A nanobody against a VRR-NUC domain protein

The surface this nanobody covers is a helix, a short loop and the strand that follows, offering a mix of charged side chains, hydrophobic patches and exposed backbone. It belongs to a VRR-NUC domain-containing protein from Candidatus Scalindua sp.

Target sequence: MKVEKNKLILSEAEIQHQIMEYLALIPKVVPKFWRQNTGAMKIEDRFIKFGETGTSDILGYMNDGKILAIEVKRPGENPTPEQLKFLRGIHKANGIAIIARRIEDVNMRLKMAGYLK

Starting nanobody: QVQLQESGGGSVQAGGSLKLSCAASGRTSSIDIMGWFRQAPGQDREFVATITRSGLTKYADSVKGRFTISRDNAKNTGYLQMNSLKPEDTAVYYCAAMNVRYGGGYDYFEYWGQGTQVTVSS

Here is the predicted structure of the unmutated complex.
Amino acid sequence: MKVEKNKLILSEAEIQHQIMEYLALIPKVVPKFWRQNTGAMKIEDRFIKFGETGTSDILGYMNDGKILAIEVKRPGENPTPEQLKFLRGIHKANGIAIIARRIEDVNMRLKMAGYLK
Amino acid sequence: QVQLQESGGGSVQAGGSLKLSCAASGRTSSIDIMGWFRQAPGQDREFVATITRSGLTKYADSVKGRFTISRDNAKNTGYLQMNSLKPEDTAVYYCAAMNVRYGGGYDYFEYWGQGTQVTVSS
Repeated sequence: MKVEKNKLILSEAEIQHQIMEYLALIPKVVPKFWRQNTGAMKIEDRFIKFGETGTSDILGYMNDGKILAIEVKRPGENPTPEQLKFLRGIHKANGIAIIARRIEDVNMRLKMAGYLK
Repeated sequence: QVQLQESGGGSVQAGGSLKLSCAASGRTSSIDIMGWFRQAPGQDREFVATITRSGLTKYADSVKGRFTISRDNAKNTGYLQMNSLKPEDTAVYYCAAMNVRYGGGYDYFEYWGQGTQVTVSS
């Protein structure tokens, strides 16, 4: 946790970790979740990409089998076009697609979808 | 490697209180979630409470309002304050811990203590 200009500011990685901890408290709603690794690696003066561009930071599945995808952002930041395209694909496939800047964004979205009371 | 050691168990009369402690040692930076489970004779192990490093909690319905889970991250110790104890709370209480760095789900806890007996007499 980082304090800057008399404010508490969380990095994207810190927000992601907090959301992961939250999901671990509701295994009957989200039976499985994992951190999705994507990126690029330099090998002998070339870059090798791995993972699909735009894939959400956290993937999992709901207790009814629907795919869960959570794209994590800091406050004031927005998903890239590729990240939005991935989330729209999840939504179109009847999955649960979330853009989250804090735990409450995830909790509220799951409540609205009828998974939490 | 993480080792968990419970303490604070014992016998009390119904309506009484006990506070359990769970001291963690080893690679304690890998502990994200601490939890308490219990097992009464002839019954399956039962979820009691969990707490995240940031302080989010969840309780079993049977203990909500009577039990309070807490943790001191600086001391790597978790606690379970048990108030208004009932004979049906009699069980061996286990401390458990898990890491969520790469994922999670399905009440999976990687590290377990050996348990401490709590007996509540009517």

All structures and binding outcomes here are computational estimates, and none has been measured. Numbering runs sequentially along each chain, with no antibody scheme.

The binder's CDR1 and CDR2 loops meet the target helix around H17 to L25, while CDR3 runs along the target strand, hydrogen bonding backbone to backbone with P31, F33 and R35. Each variant swaps binder residues in the baseline, the best design so far.

Is the nanobody predicted to be a worse binder after D32N/D107R? Its D32, in CDR1, hydrogen bonds to target H17 and lies against the like-charged E21, while its D107, in CDR3, grazes target P27. Yes, it is predicted to bind far worse. No reliable bound structure emerges, so there are no new contacts to read, and the two swaps cannot be separated.

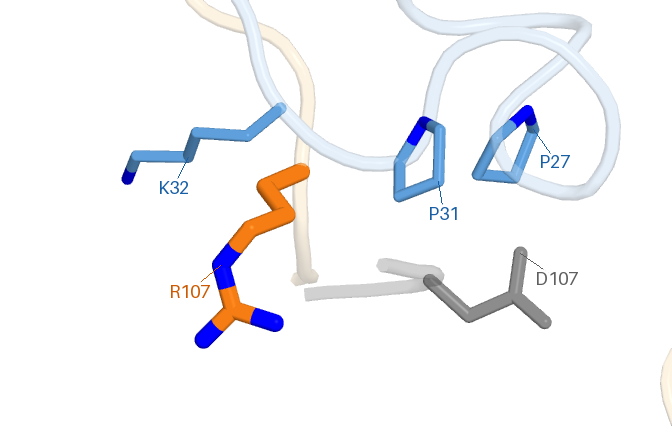
D107R overlaid on the earlier design's pose near target P27, P31 and K32, with the old side chain gray, the new one orange and target residues blue. Only one of the repeated predictions is pictured each time, with dashes for its possible hydrogen bonds; the text goes by what most predictions agree on, which may be fewer bonds.

Suppose G103S were present, at a CDR3 glycine that brushes target M20, F33 and W34. Would the nanobody be expected to become a poorer binder? Yes, a much poorer one by prediction, with no dependable pose. Serine is small, so this position may have very little room, or need a backbone shape that only glycine adopts easily.

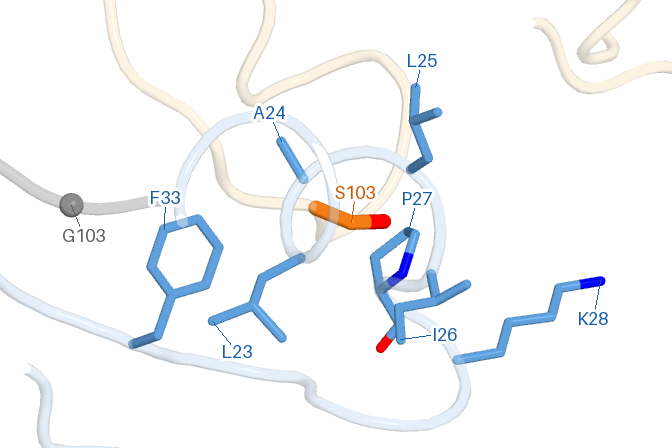
G103S overlaid on the earlier design's pose, with target L23 to K28 and F33.

What does I33V/Y108Q do to modelled binding? Binder I33, in CDR1, rests against target E21 and A24, and Y108, in CDR3, has no lasting contact. The pair strengthens predicted binding and joins the baseline. V33 only skims target A24 and L25, Q108 skims K32, and binder Y106 now leans on P27. Smaller side chains may let the loops settle better, though neither swap can take the credit alone.

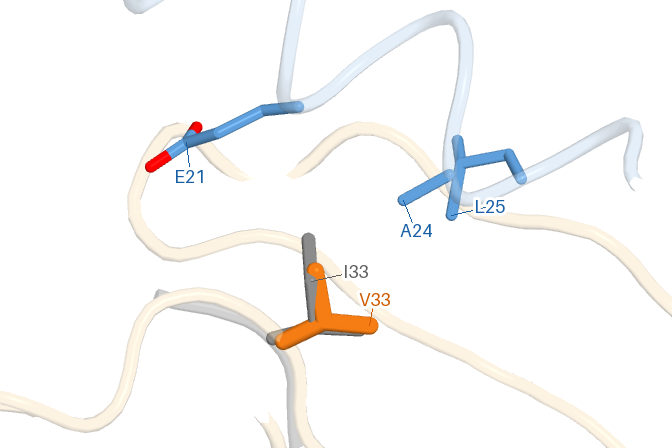
I33V beside target E21, A24 and L25.

Is the nanobody expected to bind worse after M98K/G105Y/Y106A, all in CDR3? M98 sits against target A24, G105 brushes P27 and V30 to F33, and Y106 contacts P27 while bonding to P31 through its backbone. No, it is predicted to bind better, and all three swaps carry forward.

K98 only grazes target A24, but Y105 lies against K32, where a ring can cover the lysine's hydrocarbon stem. A106 keeps its predecessor's contacts and adds target F33, and binder D107 settles onto P27. Moving the bulk one position along plausibly improves the fit against the strand, although the swaps are only tested together.

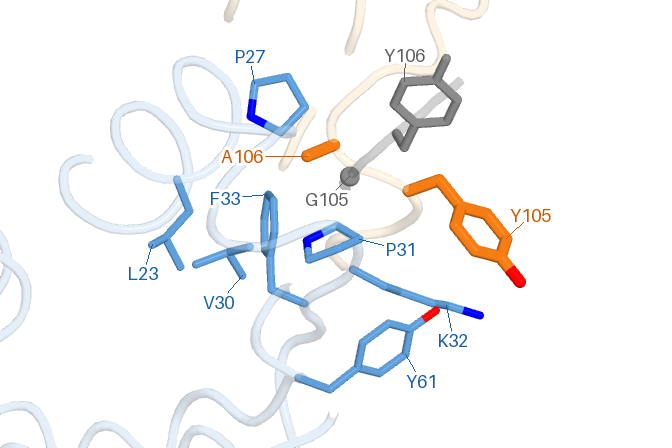
G105Y and Y106A near target P27, P31, K32, F33 and Y61.

Suppose the binder carried S54F/G103K, where S54 in CDR2 grazes target E21 and G103 brushes M20, F33 and W34. Would it be predicted to become a poorer binder? Yes, a far poorer one in the model. F54 reaches target Q18, E21 and I103, and K103 meets W34, but binder Y102 loses its backbone bond to R35. Given the serine result, replacing the glycine is the likelier cause.

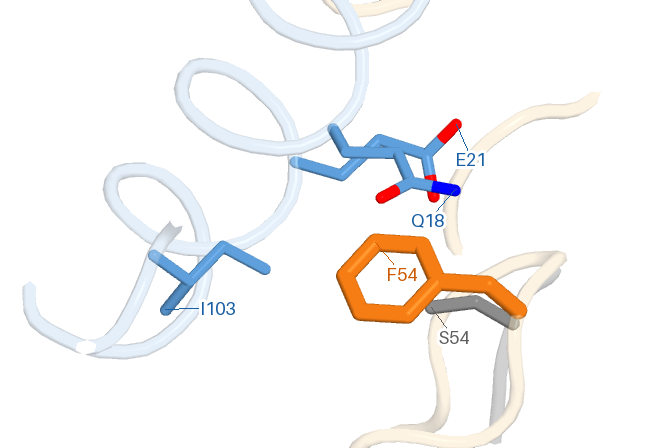
S54F beside target Q18, E21 and I103.

What does V33S do, at a binder valine lightly touching target E21, A24 and L25? It sharply weakens predicted binding, and no convincing complex forms. Isoleucine and valine both support a pose here, so even this light contact seems to need a nonpolar side chain, perhaps also to brace CDR1.

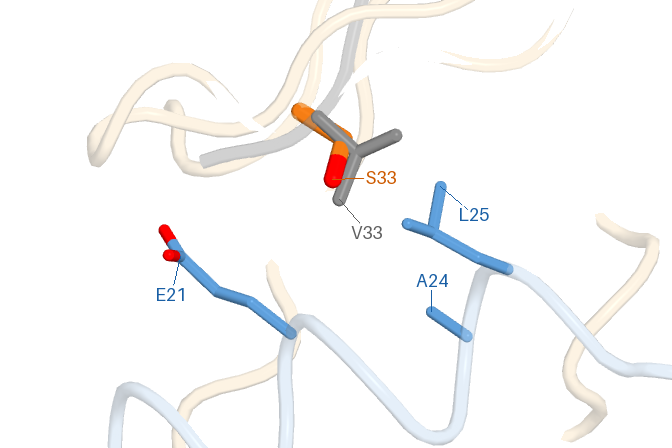
V33S beside target E21, A24 and L25.

Is computed binding worse after G103R, at the binder glycine next to target M20, F33 and W34? Yes, the prediction is far worse. The arginine lies against target W34, but binder A106 comes off F33 and D107 comes off P27. As with serine and lysine, adding a side chain here appears to disturb how CDR3 sits.

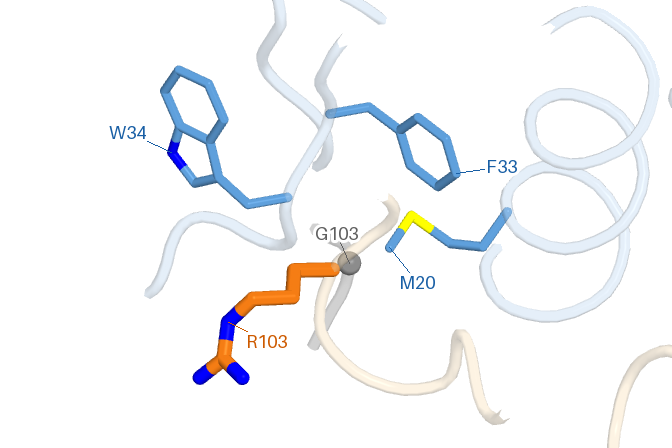
G103R beside target M20, F33 and W34.

Suppose L56I/R101S/D107E were present. Binder L56, in CDR2, rests on target Y22, R101 in CDR3 grazes H17, M20 and R35, and D107 lies on P27. Would this be a poorer binder by prediction? Yes, it is expected to be poorer. I56 shifts to target L25, while S101 and E107 keep the old contacts. Leaving Y22 may cost something, but the contacts single out no cause.

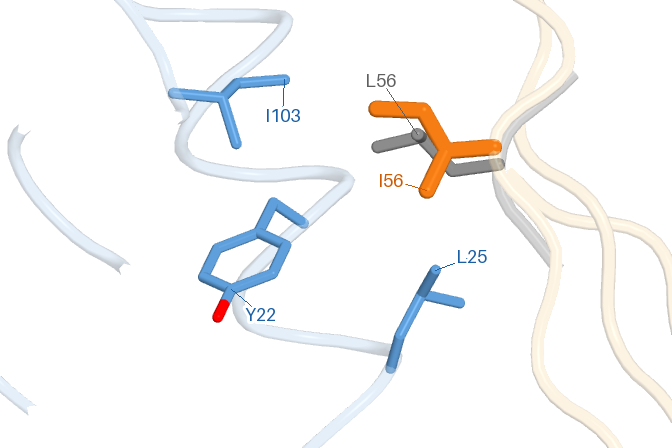
L56I near target Y22, L25 and I103.

What does T50V/D107S do, with binder T50 in CDR2 just reaching target L25 and D107 lying on P27? Nothing notable: predicted binding holds steady, and the baseline stays. V50 sits more snugly against target L25, and S107 still meets P27. The negative charge at binder position 107 seems dispensable, at least in this pairing.

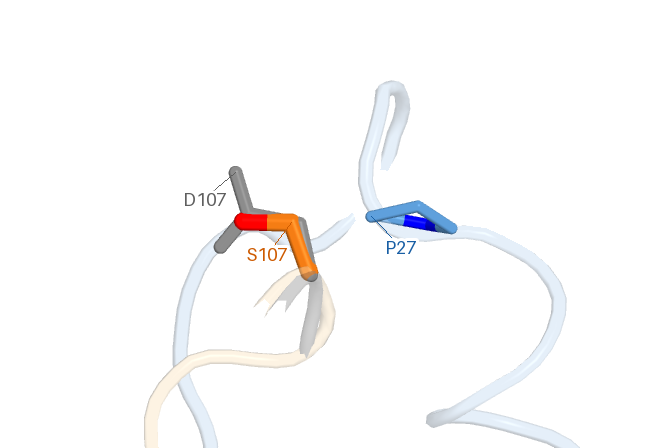
D107S beside target P27.

Is the nanobody worse after G104T, at the CDR3 glycine whose backbone bonds to target F33? Yes, far worse by computation, with no trustworthy pose. A side chain here probably crowds the target strand or bends the loop away from that pairing.

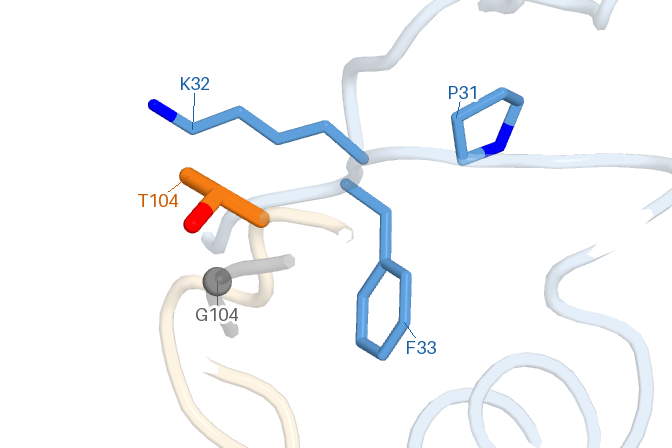
G104T overlaid on the earlier design's pose, with target P31, K32 and F33.

Suppose the binder had R101D/G104Y, where R101 grazes target H17, M20 and R35 and G104 pairs with F33. Would it be expected to bind more poorly? Yes, predicted binding falls steeply, and the model finds no firm placement. Aspartate could in principle attract target R35, but losing the glycine may be enough to hide any benefit.

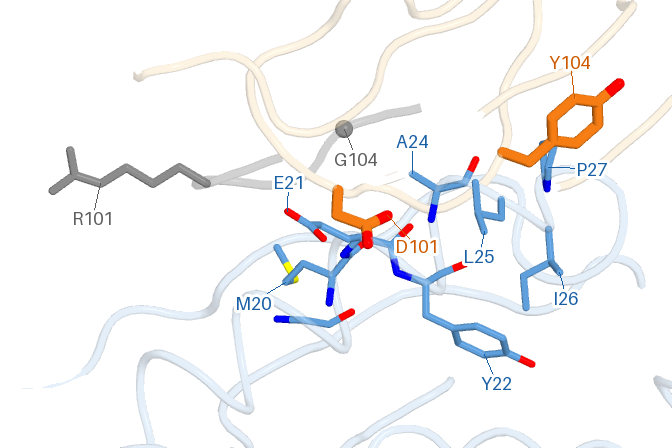
R101D and G104Y overlaid on the earlier design's pose, with target Q18 and M20 to P27.

What does D32N/K58I do? Binder D32 bonds to target H17 beside the acidic E21, and K58, in CDR2, brushes L25. The pair greatly weakens modelled binding. Yet N32 keeps the H17 bond without the charge repulsion, I58 rests on target L25, and binder S54 gains a hydrogen bond to E21. These contacts do not explain the loss. Both variants containing D32N fare badly, though neither isolates it.

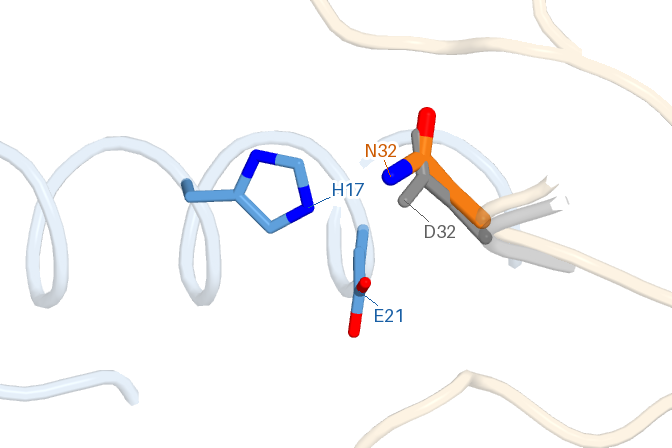
D32N beside target H17 and E21.

Is the nanobody predicted to bind worse after S54N/D107S, where S54 grazes target E21 and D107 contacts P27? Yes, it is expected to be far worse, and its pose becomes uncertain. Since D107S is tolerated alongside T50V, suspicion falls on S54N, possibly because CDR2 has little room beside the helix.

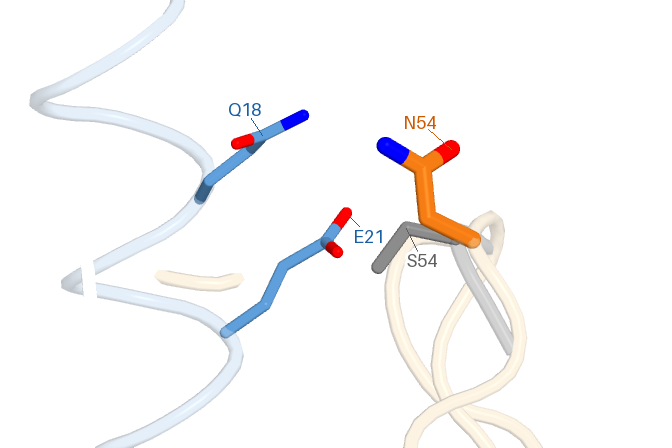
S54N overlaid on the earlier design's pose, with target Q18 and E21.

Suppose T52I were present, at a CDR2 threonine nestled against target E21 and L25. Would the nanobody be expected to become a poorer binder? No, a better one by prediction, and the swap enters the baseline. I52 keeps both contacts, and neighboring binder R53 now lies against target E21, forming a salt bridge and a backbone hydrogen bond. Isoleucine probably suits the leucine better than threonine's hydroxyl does, and may position the loop so that the charges can pair.

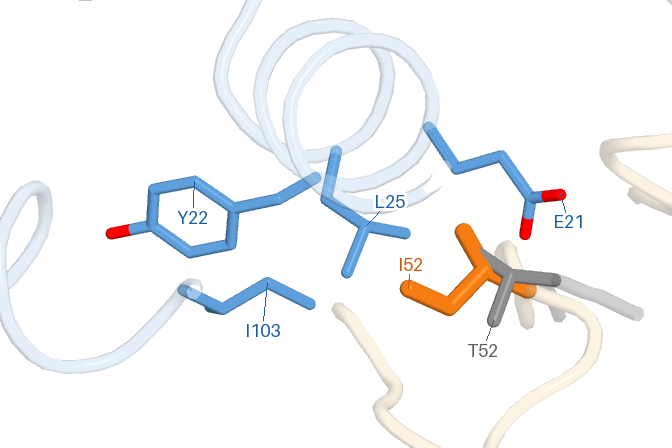
T52I among target E21, Y22, L25 and I103.

What does I52T/K58N/Y105N do? Binder I52 contacts target E21 and L25, K58 lies on L25, and Y105 covers K32. The swaps weaken predicted binding by a wide margin. T52 keeps its contacts and N58 bonds to the backbone of target L25, but binder R53 lets go of E21, and N105 only skims P31 and K32. Undoing the isoleucine likely contributes, as may losing the ring.

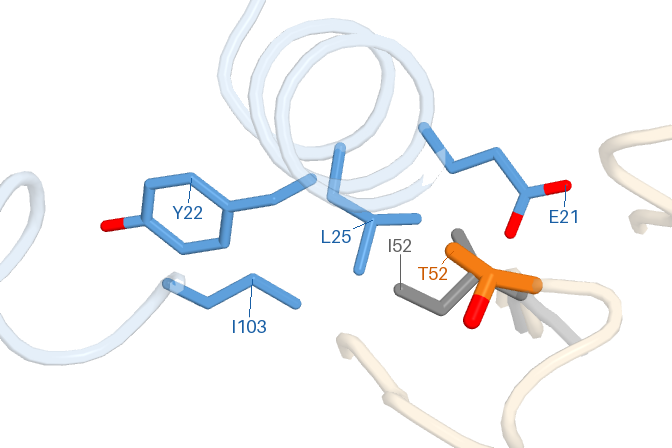
I52T among target E21, Y22, L25 and I103.

Is modelled binding worse after V100F/Y105W, with binder V100 in CDR3 tucked against target M20 and E21, and Y105 against K32? Yes, it is computed to be far worse, with no credible bound structure. Both swaps add bulk, and a phenylalanine may not fit where valine already meets the helix.

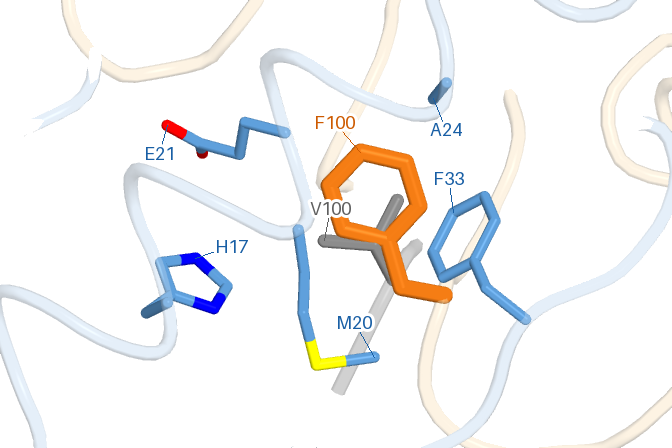
V100F near target H17, M20, E21, A24 and F33.

Suppose the binder carried G104M/D107L, where G104 pairs with target F33 and D107 rests on P27. Would it be expected to be a poorer binder? Yes, much poorer in the prediction, and no stable placement appears. Threonine, tyrosine and methionine at position 104 all accompany this result, which suggests that the loop needs its glycine.

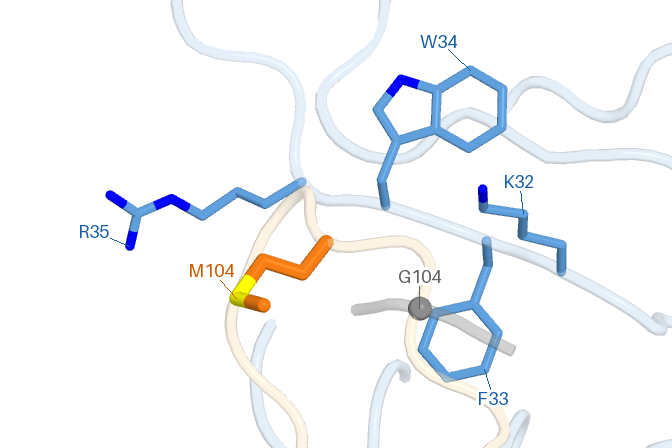
G104M overlaid on the earlier design's pose, with target K32, F33, W34 and R35.

What does R101T/Y102R/Y105W do? Binder R101 sits near the like-charged target R35, Y102 lies against R35 and bonds to its backbone, and Y105 covers K32. Predicted binding holds about steady, so the baseline stays. T101 removes one charge pairing of like sign, R102 keeps the backbone bond without the ring's packing, and W105 spreads over target P31, K32 and Y61. Gains and losses may cancel. Tryptophan's fit here also points to V100F as the earlier problem.

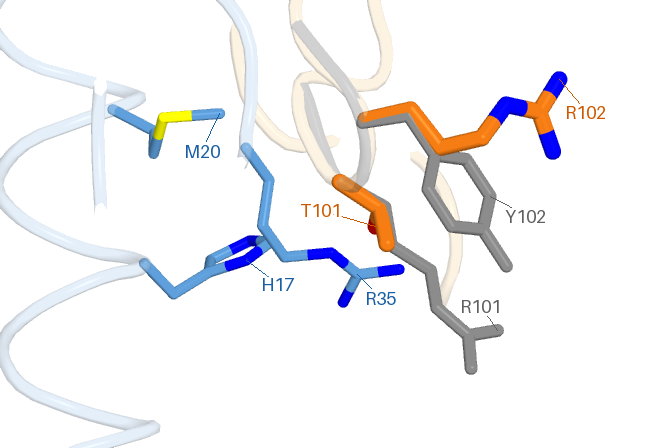
R101T and Y102R near target H17, M20 and R35.

The best design overall carries I33V/T52I/M98K/G105Y/Y106A/Y108Q. It has a confidently modelled interface and is predicted to bind far better than the start.

Final nanobody: QVQLQESGGGSVQAGGSLKLSCAASGRTSSIDVMGWFRQAPGQDREFVATIIRSGLTKYADSVKGRFTISRDNAKNTGYLQMNSLKPEDTAVYYCAAKNVRYGGYADQFEYWGQGTQVTVSS

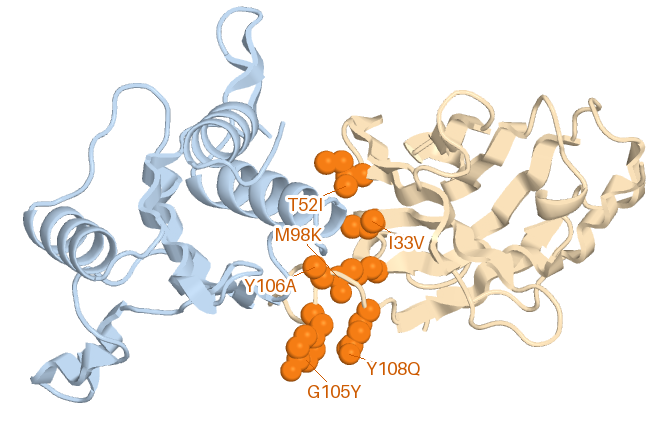
The whole final complex, with the target pale blue, the binder pale orange and side chains that differ from the start as orange spheres.

Along the target strand, the predictions favor a CDR3 that pairs closely through its backbone: binder 102 with target R35, 104 with F33 and 106 with P31. They favor glycine at binder 103 and 104, an aromatic ring at 105 against target K32, and beside it a small alanine at 106 against P27 and F33. Binder 101, 102 and 107 appear more forgiving about their side chains.

Along the target helix, the predictions favor compact nonpolar residues: binder V33 near A24, I52 against E21 and L25, and V100 against M20 and E21. Binder R53 supplies a positive partner for target E21, and D32 a hydrogen bond to H17.

The clearest things to avoid are replacing either of those two glycines and putting serine at binder 33. Variants with a larger residue at binder 54 or 100, or without D32 or K58, are also predicted to fare badly, though always in combination with other swaps. On this surface, an extra contact seems to be worth little if it disturbs the way the loops sit.